# Fitting a nanobody to a charged site on a DUF922 protein

The site on this DUF922 domain-containing protein from Novosphingobium mixes acidic and basic side chains across helices, strands and a loop. That poses a chemical problem: a charge that attracts one residue may repel its neighbor, and any polar group that gives up water needs a new partner.

Target sequence: MAGRAALPPEQDDRVTFVYYDVAGRDAEAIRAAMDRLRPIDPADGQPYDALTSWRIDWRWDGNGRGQCDLGTTRVIFSATITFPRLDPAGVPPTVLAEWNRFVRGLREHELQHVRHAMERLPEIDRAVRTATCETANARGEAVLERIRARDRAFDAETRHGLASGVRFPG

Starting nanobody: QVQLQESGGGLVQPGGSLRLSCIASGRNISTYDMGWFRQVPGKERTFVSGIRGIDDTTYYVNSVKGRFTISRDRAKNTVYLQMNSLKPEDTAVYYCAAVNGSRSPAYWGQGTQVTVSS

Co-folded model of the target and the binder:
């Protein structure tokens, strides 16, 4: 079987961008539109200019007699990135350049959440496959919790870095 | 896929109470981050309350602190919102949401109407 190069997360069919559309003829108007439309993080109830969610599940087949068959384990992954999109019509070139710098940094931040999850899918698969029927879900959940802890640490770090990094206007 | 079903909405007088339930099926959500949101017609869905999967730490929008309590029954795969001292401004469709990781909810219920009027 020929090997295949890993696709970056933004090209993976399991990763979906969902846009909220903003408009404005200057940075103040664009910021106001973002503030009105941007998503809320359910973890802390605060609005953010972009949000990533991912979902990891696993399944296995039974053997027709009520017993699990962990050898049939399959891990299911999907991610959604809610992200701003600017209508460039009537936007001064300097504002548009500032916007483009901003969304480049913002996109990279959100994609890192996806990378954290994608990198550990094989670990989940292995944890479930090598468990018992009674422990398989707990083993998978333990790996999930480590991914979530990494995401929390990453967001804590980058919220402090936001004052020195990704912001608009900036 | 996880399916979330809200119940417990209705019409209540100011000062009254309601308890919303959100029952999940299709997967055990006992460790998921969960939230309640509400939406008034013509406006965006807004955060009401959240509960962390790891330790049940709770969060509330300021306007409901002290009146609403989010809780979880892990054995029943259910999240609750106890709503006390209800005010007309609490009138909205209330949605339950579940997060499997990161920042945006992955699953939403269909919503349950809460109406507070005299």
């Amino acid at each position: 079987m020929a090997g295949r190069a890993a696709l970056p997360p933004e090209q993976d069919d399991r990763v979906t961008f969902v846009y909220y559309d903003v408009a404005g003829r200057d940075a103040e108007a664009i910021r106001a539109a973002m503030d009105r439309l941007r998503p809320i993080d359910p973890a802390d109830g605060q609005p953010y200019d972009a949000l990533t969610s991912w979902r990891i599940d696993w399944r296995w087949d039974g053997n027709g007699r009520g017993q699990c068959d962990l050898g049939t384990t399959r891990v299911i992954f999907s991610a959604t990135i809610t992200f701003p999109r600017l209508d460039p019509a009537g936007v001064p070139p300097t504002v548009l350049a500032e916007w483009n710098r901003f969304v480049r940094g913002l996109r990279e931040h959100e994609l890192q959440h996806v990378r954290h999850a994608m990198e550990r899918l094989p670990e989940i698969d292995r944890a479930v496959r090598t468990a018992t029927c009674e422990t398989a879900n707990a083993r998978g959940e333990a790996v999930l919790e480590r991914i979530r802890a990494r995401d929390r640490a990453f967001d804590a770090e980058t919220r402090h870095g936001l004052a020195s990094g990704v912001r608009f206007p900036g | 896929q996880v399916q979330l079903q809200e119940s417990g909405g209705g019409l209540v007088q100011p000062g009254g109470s309601l308890r919303l339930s959100c029952i999940a099926s299709g997967r055990n959500i006992s460790t998921y981050d969960m939230g309640w949101f509400r939406q008034v017609p013509g406006k965006e869905r807004t955060f009401v309350s959240g509960i962390r999967g790891i330790d049940d730490t709770t969060y509330y929008v300021n306007s409901v602190k002290g009146r609403f309590t989010i809780s979880r029954d892990r054995a029943k795969n259910t999240v609750y919102l106890q709503m006390n001292s209800l005010k007309p401004e609490d009138t909205a469709v209330y949605y339950c949401a579940a997060v499997n990781g990161s920042r945006s909810p992955a699953y939403w219920g269909q919503g349950t109407q809460v109406t507070v009027s005299s």

All structures and binding effects described here are inferred by computation, not observed. Numbering runs sequentially along each chain, without an antibody numbering scheme. Residues belong to the nanobody unless marked as the target's. Each design is compared with the template, the best sequence so far, which begins as the starting nanobody.

## Design 1: Y59L/G101D/R103K

Y59 in CDR2 rests on target A43. In CDR3, G101 grazes target W54 and R148, while R103 forms salt bridges with target D41, D44 and D155.

Computed binding goes down, and the template stays. No reliable pose emerges. Lysine keeps the charge, but may not match arginine's broad hydrogen-bonding group.

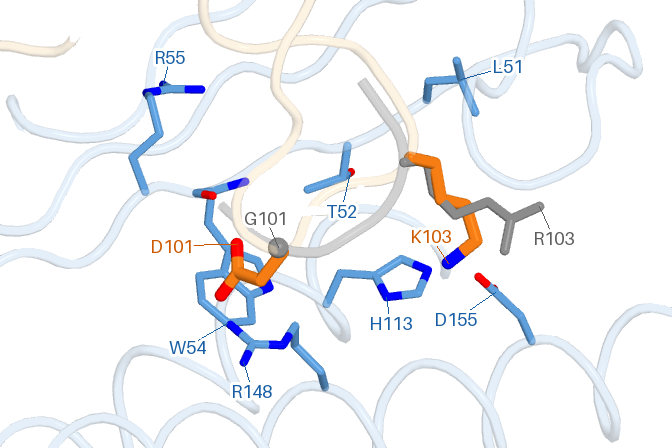
R103K and G101D overlaid on the template's pose near target W54, R148 and D155, with old side chains gray, new ones orange and target residues blue. Each close-up shows one of several predicted models, with close polar atoms joined by dashes; only those that persist from model to model count as bonds in the text.

## Design 2: R27N/R103Y/S104H

R27 in CDR1 pairs with target D57 and E141, R103 with its aspartates, and the backbone of S104 hydrogen-bonds to target S53.

The combination is predicted to weaken binding and is dropped. Its placement is uncertain, though losing both arginines plausibly costs attraction to the target's acids.

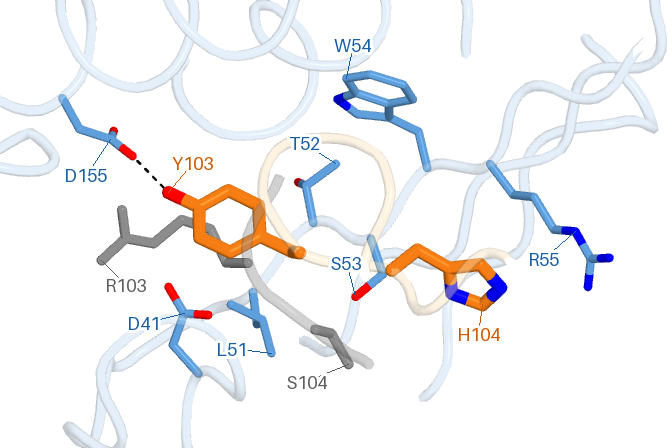
R103Y and S104H near target D41, S53 and D155.

## Design 3: Y32F/V99Y/S102N

Y32 in CDR1 has no steady contact. In CDR3, V99 leans on target P42, and S102 touches target W54 and hydrogen-bonds to the backbone of target T52.

Predicted binding is stronger, making this the template. F32 meets target E141, and Y99 hydrogen-bonds to the backbone of target P42. N102 keeps the T52 bond and adds bonds to target D151 and the target W54 backbone. An amide both donates and accepts hydrogen bonds, which probably suits this strand, although the credit is shared.

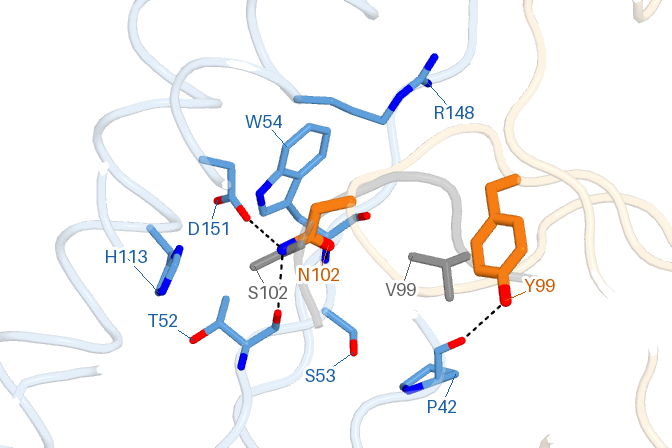
S102N and V99Y near target P42, T52, W54 and D151.

## Design 4: Y99R/N102R/R103Y

Y99 and N102 bond to the target backbone, and R103 now pairs with target D41, D151 and D155.

Computed binding falls sharply, so the template stands. Without a dependable pose, one can only infer that nearby arginines cannot stand in for R103.

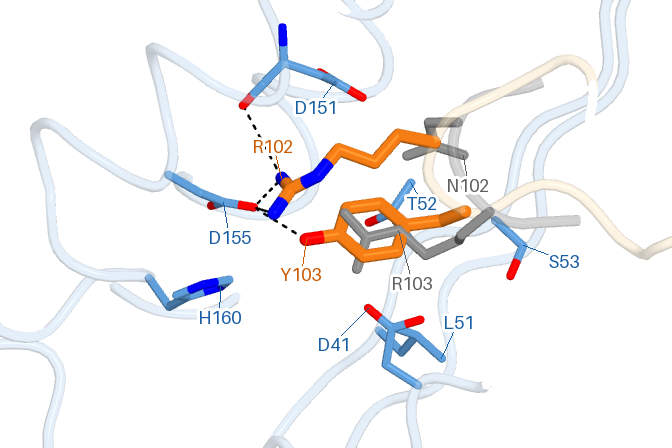
R103Y and N102R near target D41, D151 and D155.

## Design 5: S30G/D55G

Neither S30 in CDR1 nor D55 in CDR2 touches the target steadily.

This design scores above the template and succeeds it. The glycines make no steady contact either, but the T31 backbone gains a hydrogen bond to target R148. Added flexibility may let the loops settle; the contacts offer no direct explanation.

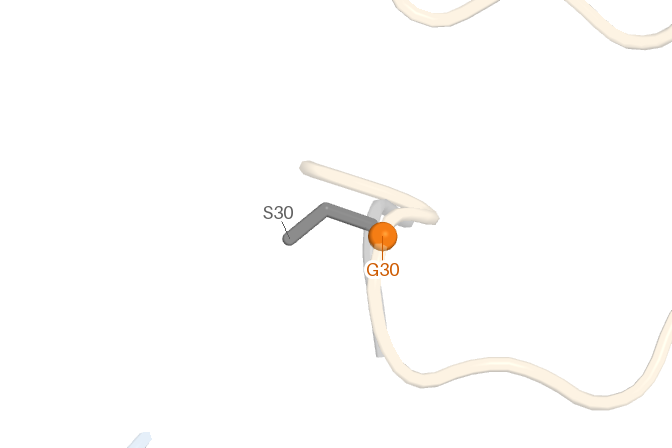
S30G, with no target residue close enough to draw.

## Design 6: Y59L/N100Y/N102D

Y59 lies against target D44. N100 in CDR3 touches target R55 and hydrogen-bonds to target I56 and D57, while N102 bonds to target T52, W54 and D151.

Predicted binding is far weaker, and the design is set aside with its pose unresolved. Aspartate lacks asparagine's side-chain donor and could repel target D151.

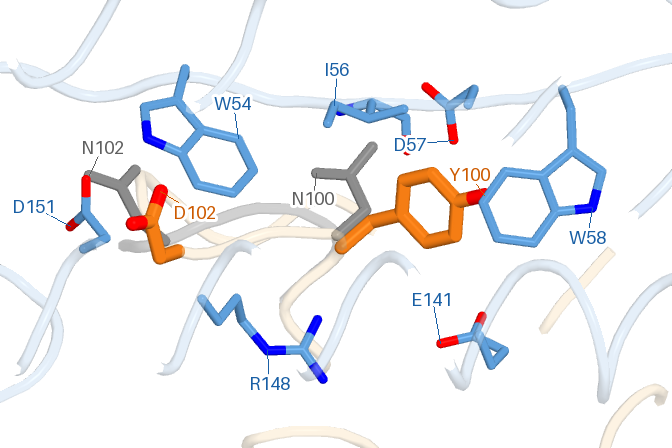
N102D and N100Y overlaid on the template's pose near target W54, D57 and D151.

## Design 7: D56N/T57I/N100E

D56 and T57 in CDR2 have no steady contacts; N100 lies along target R55, I56 and D57.

Computed binding goes up, and all three replacements carry forward. E100 trades the earlier hydrogen bonds for a salt bridge with target R55, despite the like charge of nearby target D57. That bridge is the likeliest benefit, though N56 and I57 could act indirectly.

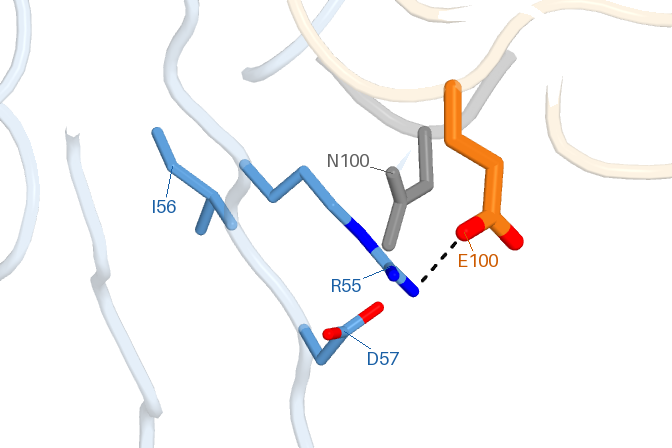
N100E beside target R55, I56 and D57.

## Design 8: R27I/R103Y/S104F

R27 pairs with target E141 and R103 with the aspartate cluster, while S104 brushes target S53.

The design scores far below the template, which is kept. No trustworthy pose results, perhaps because neutral, largely nonpolar side chains leave those acids unpartnered.

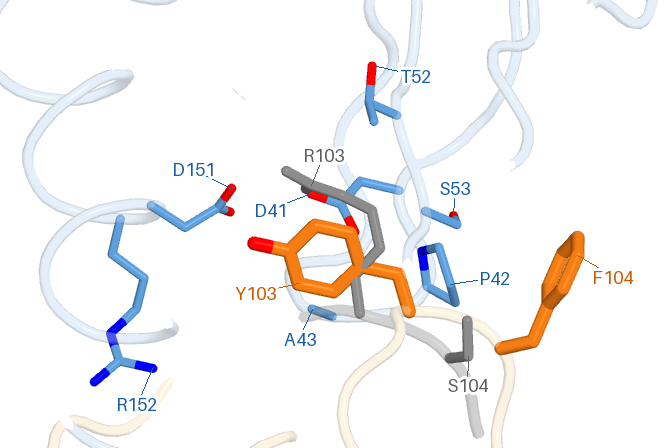
R103Y and S104F overlaid on the template's pose near target D41, S53 and D151.

## Design 9: T31N/Y99F/E100L

T31 skims target E145 and R148, Y99 contacts target P42 and A43, and E100 pairs with target R55.

These replacements are predicted to weaken binding greatly and are discarded. N31 changes little. L100 lies against target R55 and D57 without a salt bridge, while F99 and P105 both lose target P42. Weaker hold on both strand and loop could explain the drop.

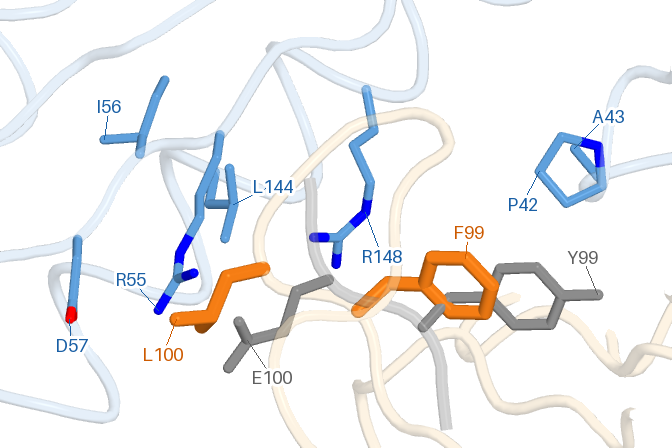
E100L and Y99F near target P42, A43, R55 and D57.

## Design 10: Y99T/E100G/N102S

Y99 holds the target loop at P42, E100 pairs with target R55, and N102 bonds to the target strand.

Computed binding drops steeply, leaving the template in place. The pose is uncertain; the shorter side chains probably give up several attachments at once.

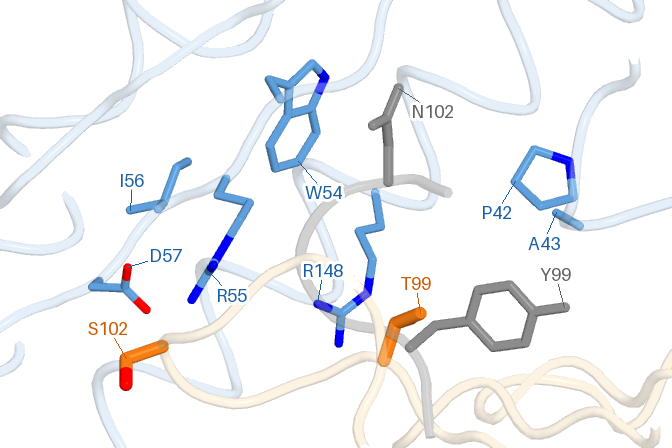
N102S and Y99T overlaid on the template's pose near target P42, W54 and R55.

## Design 11: I54S/Y99L

I54 in CDR2 presses against target E145. Y99 covers target P42 and A43, bonding to the P42 backbone.

The pair is predicted to strengthen binding and enters the template. S54 hydrogen-bonds to target R152, L99 rests on target A43, and S104 gains contact with target R55. A small polar residue plausibly suits the charged helix better than isoleucine, and tyrosine's hydrogen bond appears dispensable.

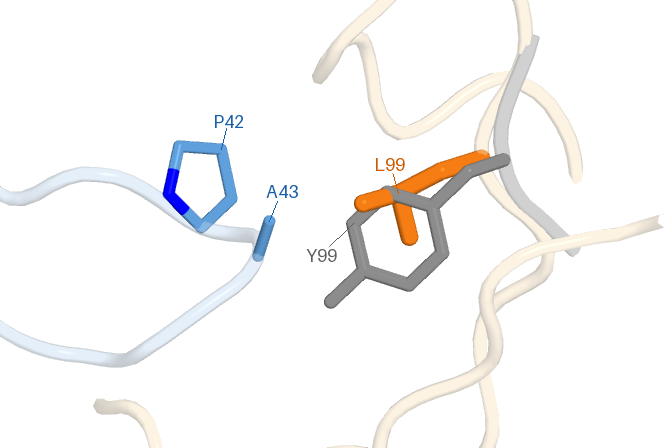
Y99L beside target P42 and A43.

## Design 12: D33E/R52W/G101D

D33 in CDR1 forms a salt bridge with target R152, which R52 in CDR2 also touches despite their like charges. G101 lightly contacts target W54, R55 and R148.

Predicted binding is much weaker, and nothing is retained. The model finds no convincing pose. Every replacement adds bulk, so crowding is possible.

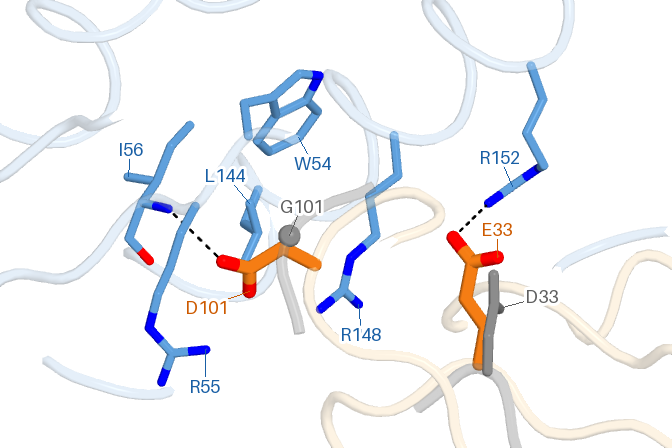
G101D and D33E near target W54, R148 and R152.

## Design 13: G101V/N102I/P105Y

G101 and N102 lie beside target W54, and P105 in CDR3 sits against target P42.

This design scores well below the template and is dropped, with no reliable placement. Branched side chains may distort CDR3, and isoleucine cannot reproduce the amide's hydrogen bonds.

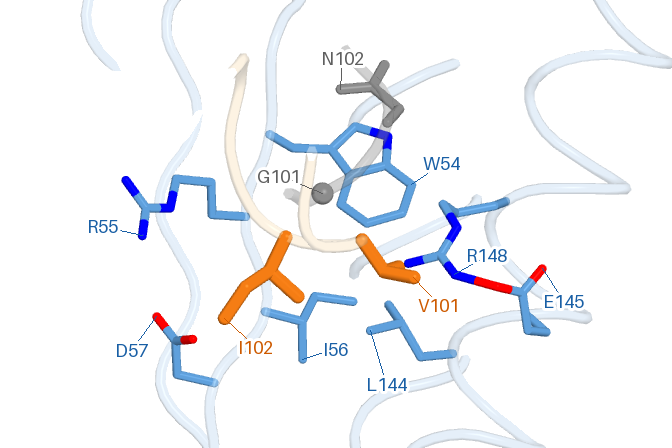
N102I and G101V overlaid on the template's pose near target W54, R55 and R148.

## Design 14: T31N/E100P

The T31 backbone bonds to target R148, and E100 pairs with target R55.

Computed binding goes down a long way, so the template remains. N31 preserves its backbone bond. P100 touches target R55 and bonds through its backbone to target R148, but the salt bridge and S104's R55 contact disappear. The lost charge is a likely cause, though T31N is never tested alone.

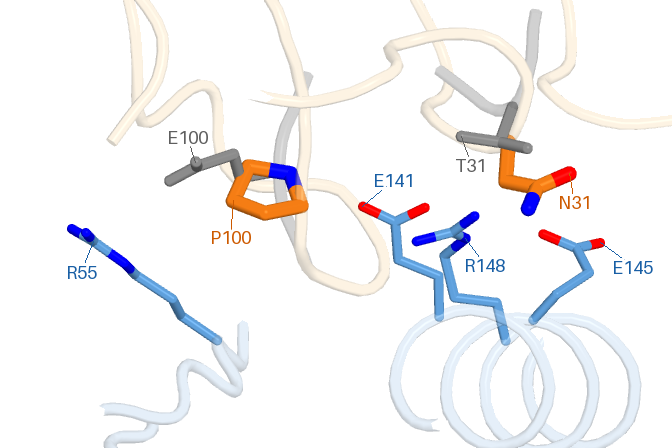
E100P and T31N near target R55, E145 and R148.

## Design 15: R52Q/R103W/A106K

R52 touches target R152, R103 pairs with the aspartates, and A106 in CDR3 just reaches target R55.

A large loss of binding is predicted, and the template is unchanged. The pose is doubtful, but tryptophan cannot form salt bridges, and lysine could repel target R55.

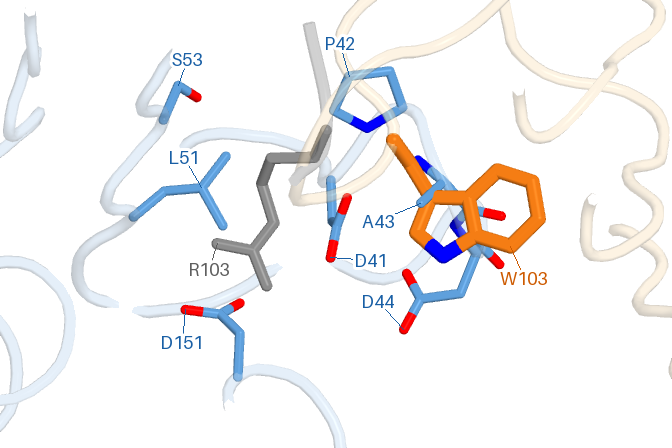
R103W overlaid on the template's pose near target D41, D44 and D151.

## Design 16: R52L/S54T/N102F

R52 and S54 both contact target R152, while N102 bonds to target T52, W54 and D151.

Predicted binding is weaker, so these replacements are left behind. L52 still touches target R152, and T54 switches its hydrogen bond to target E145. F102 keeps the backbone pairing with target W54 and reaches target H113, but loses the amide's bonds; R103 also loses its bridge to target D151. Extra packing seems a poor exchange for this polar network.

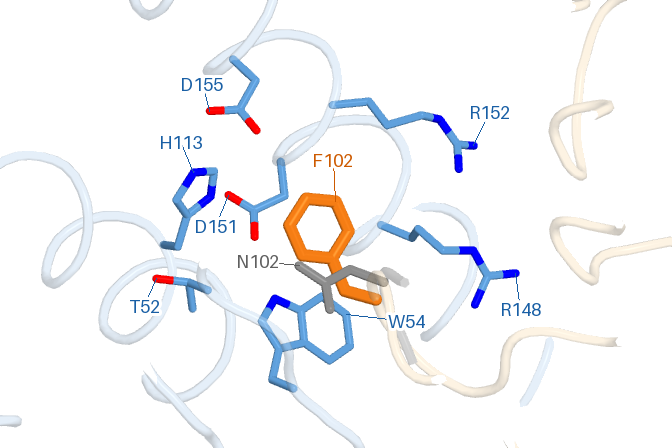
N102F among target W54, H113, D151 and R152.

## Design 17: Y59F/L99G/R103Y

Y59 contacts target D44, L99 target A43, and R103 the aspartate cluster.

Computed binding is far lower, and the template holds. No firm pose is found; losing both the positive charge and leucine's packing may release the target loop.

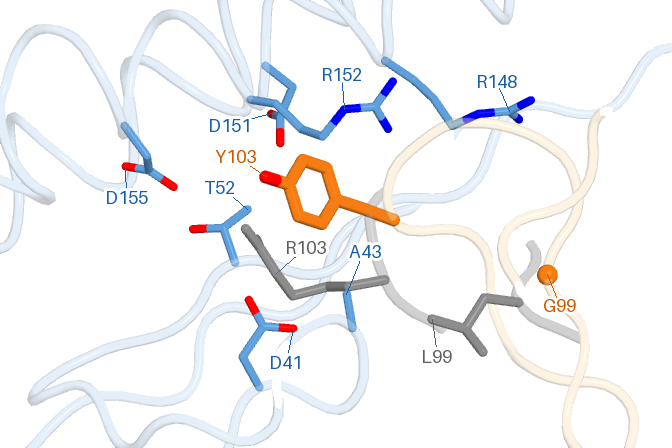
R103Y and L99G overlaid on the template's pose near target D41, A43, D151 and D155.

## Design 18: S54G/R103S

S54 hydrogen-bonds to target R152, and R103 bridges target D41, D151 and D155.

The design scores far below the template and is not kept. G54 has no steady contact. S103 hydrogen-bonds to target D41 and S53, but arginine's salt bridges vanish, as does E100's. Serine is probably too short, and lacks the charge, to tie the cluster together.

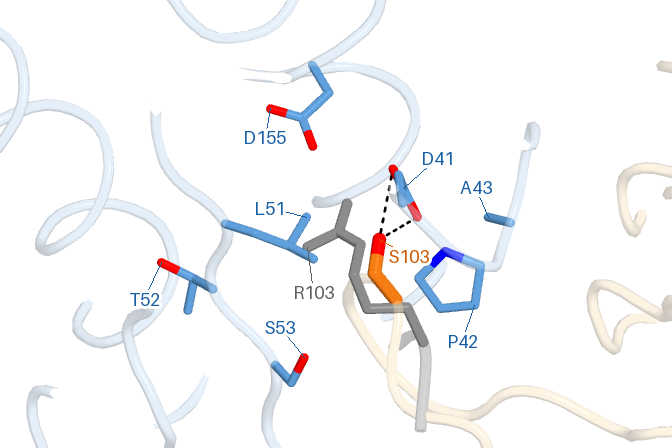
R103S near target D41, S53 and D155.

## The resulting nanobody

Design 11 is the best overall, with a confidently modelled interface and much stronger predicted binding than the start. It carries S30G/Y32F/I54S/D55G/D56N/T57I/V99L/N100E/S102N.

Final sequence: QVQLQESGGGLVQPGGSLRLSCIASGRNIGTFDMGWFRQVPGKERTFVSGIRGSGNITYYVNSVKGRFTISRDRAKNTVYLQMNSLKPEDTAVYYCAALEGNRSPAYWGQGTQVTVSS

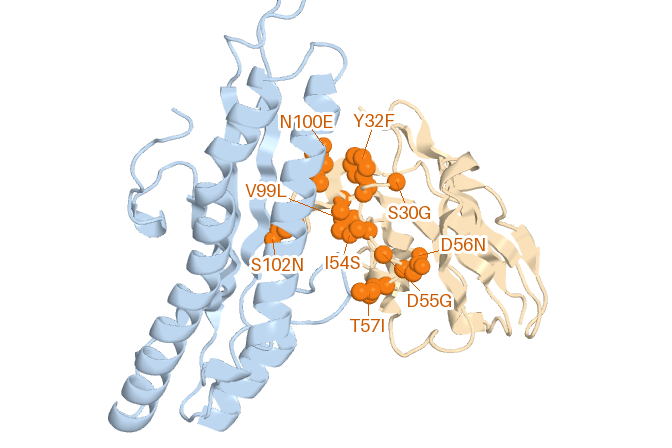
The final complex, with the target pale blue, the nanobody pale orange and side chains changed from the start as orange spheres.

## What this target wants

The predictions favor a CDR3 that matches the site's polar groups: arginine at 103 for target D41, D151 and D155, asparagine at 102 for the target strand and D151, and glutamate at 100 for target R55. Glycine at 101 may leave the room they need.

Around this core, the models favor nonpolar contact with the target's P42–G45 loop, supplied by L99, P105, Y59 and framework F37 and F47. On the helices, R27 pairs with target E141, while D33 and the small hydroxyl side chain of S54 engage target R152.

The predictions argue against replacing R103, even with lysine, exchanging the amide at 102, removing the charge at 100 or enlarging 101. Because replacements always come in groups, these preferences rest on recurring patterns rather than isolated effects.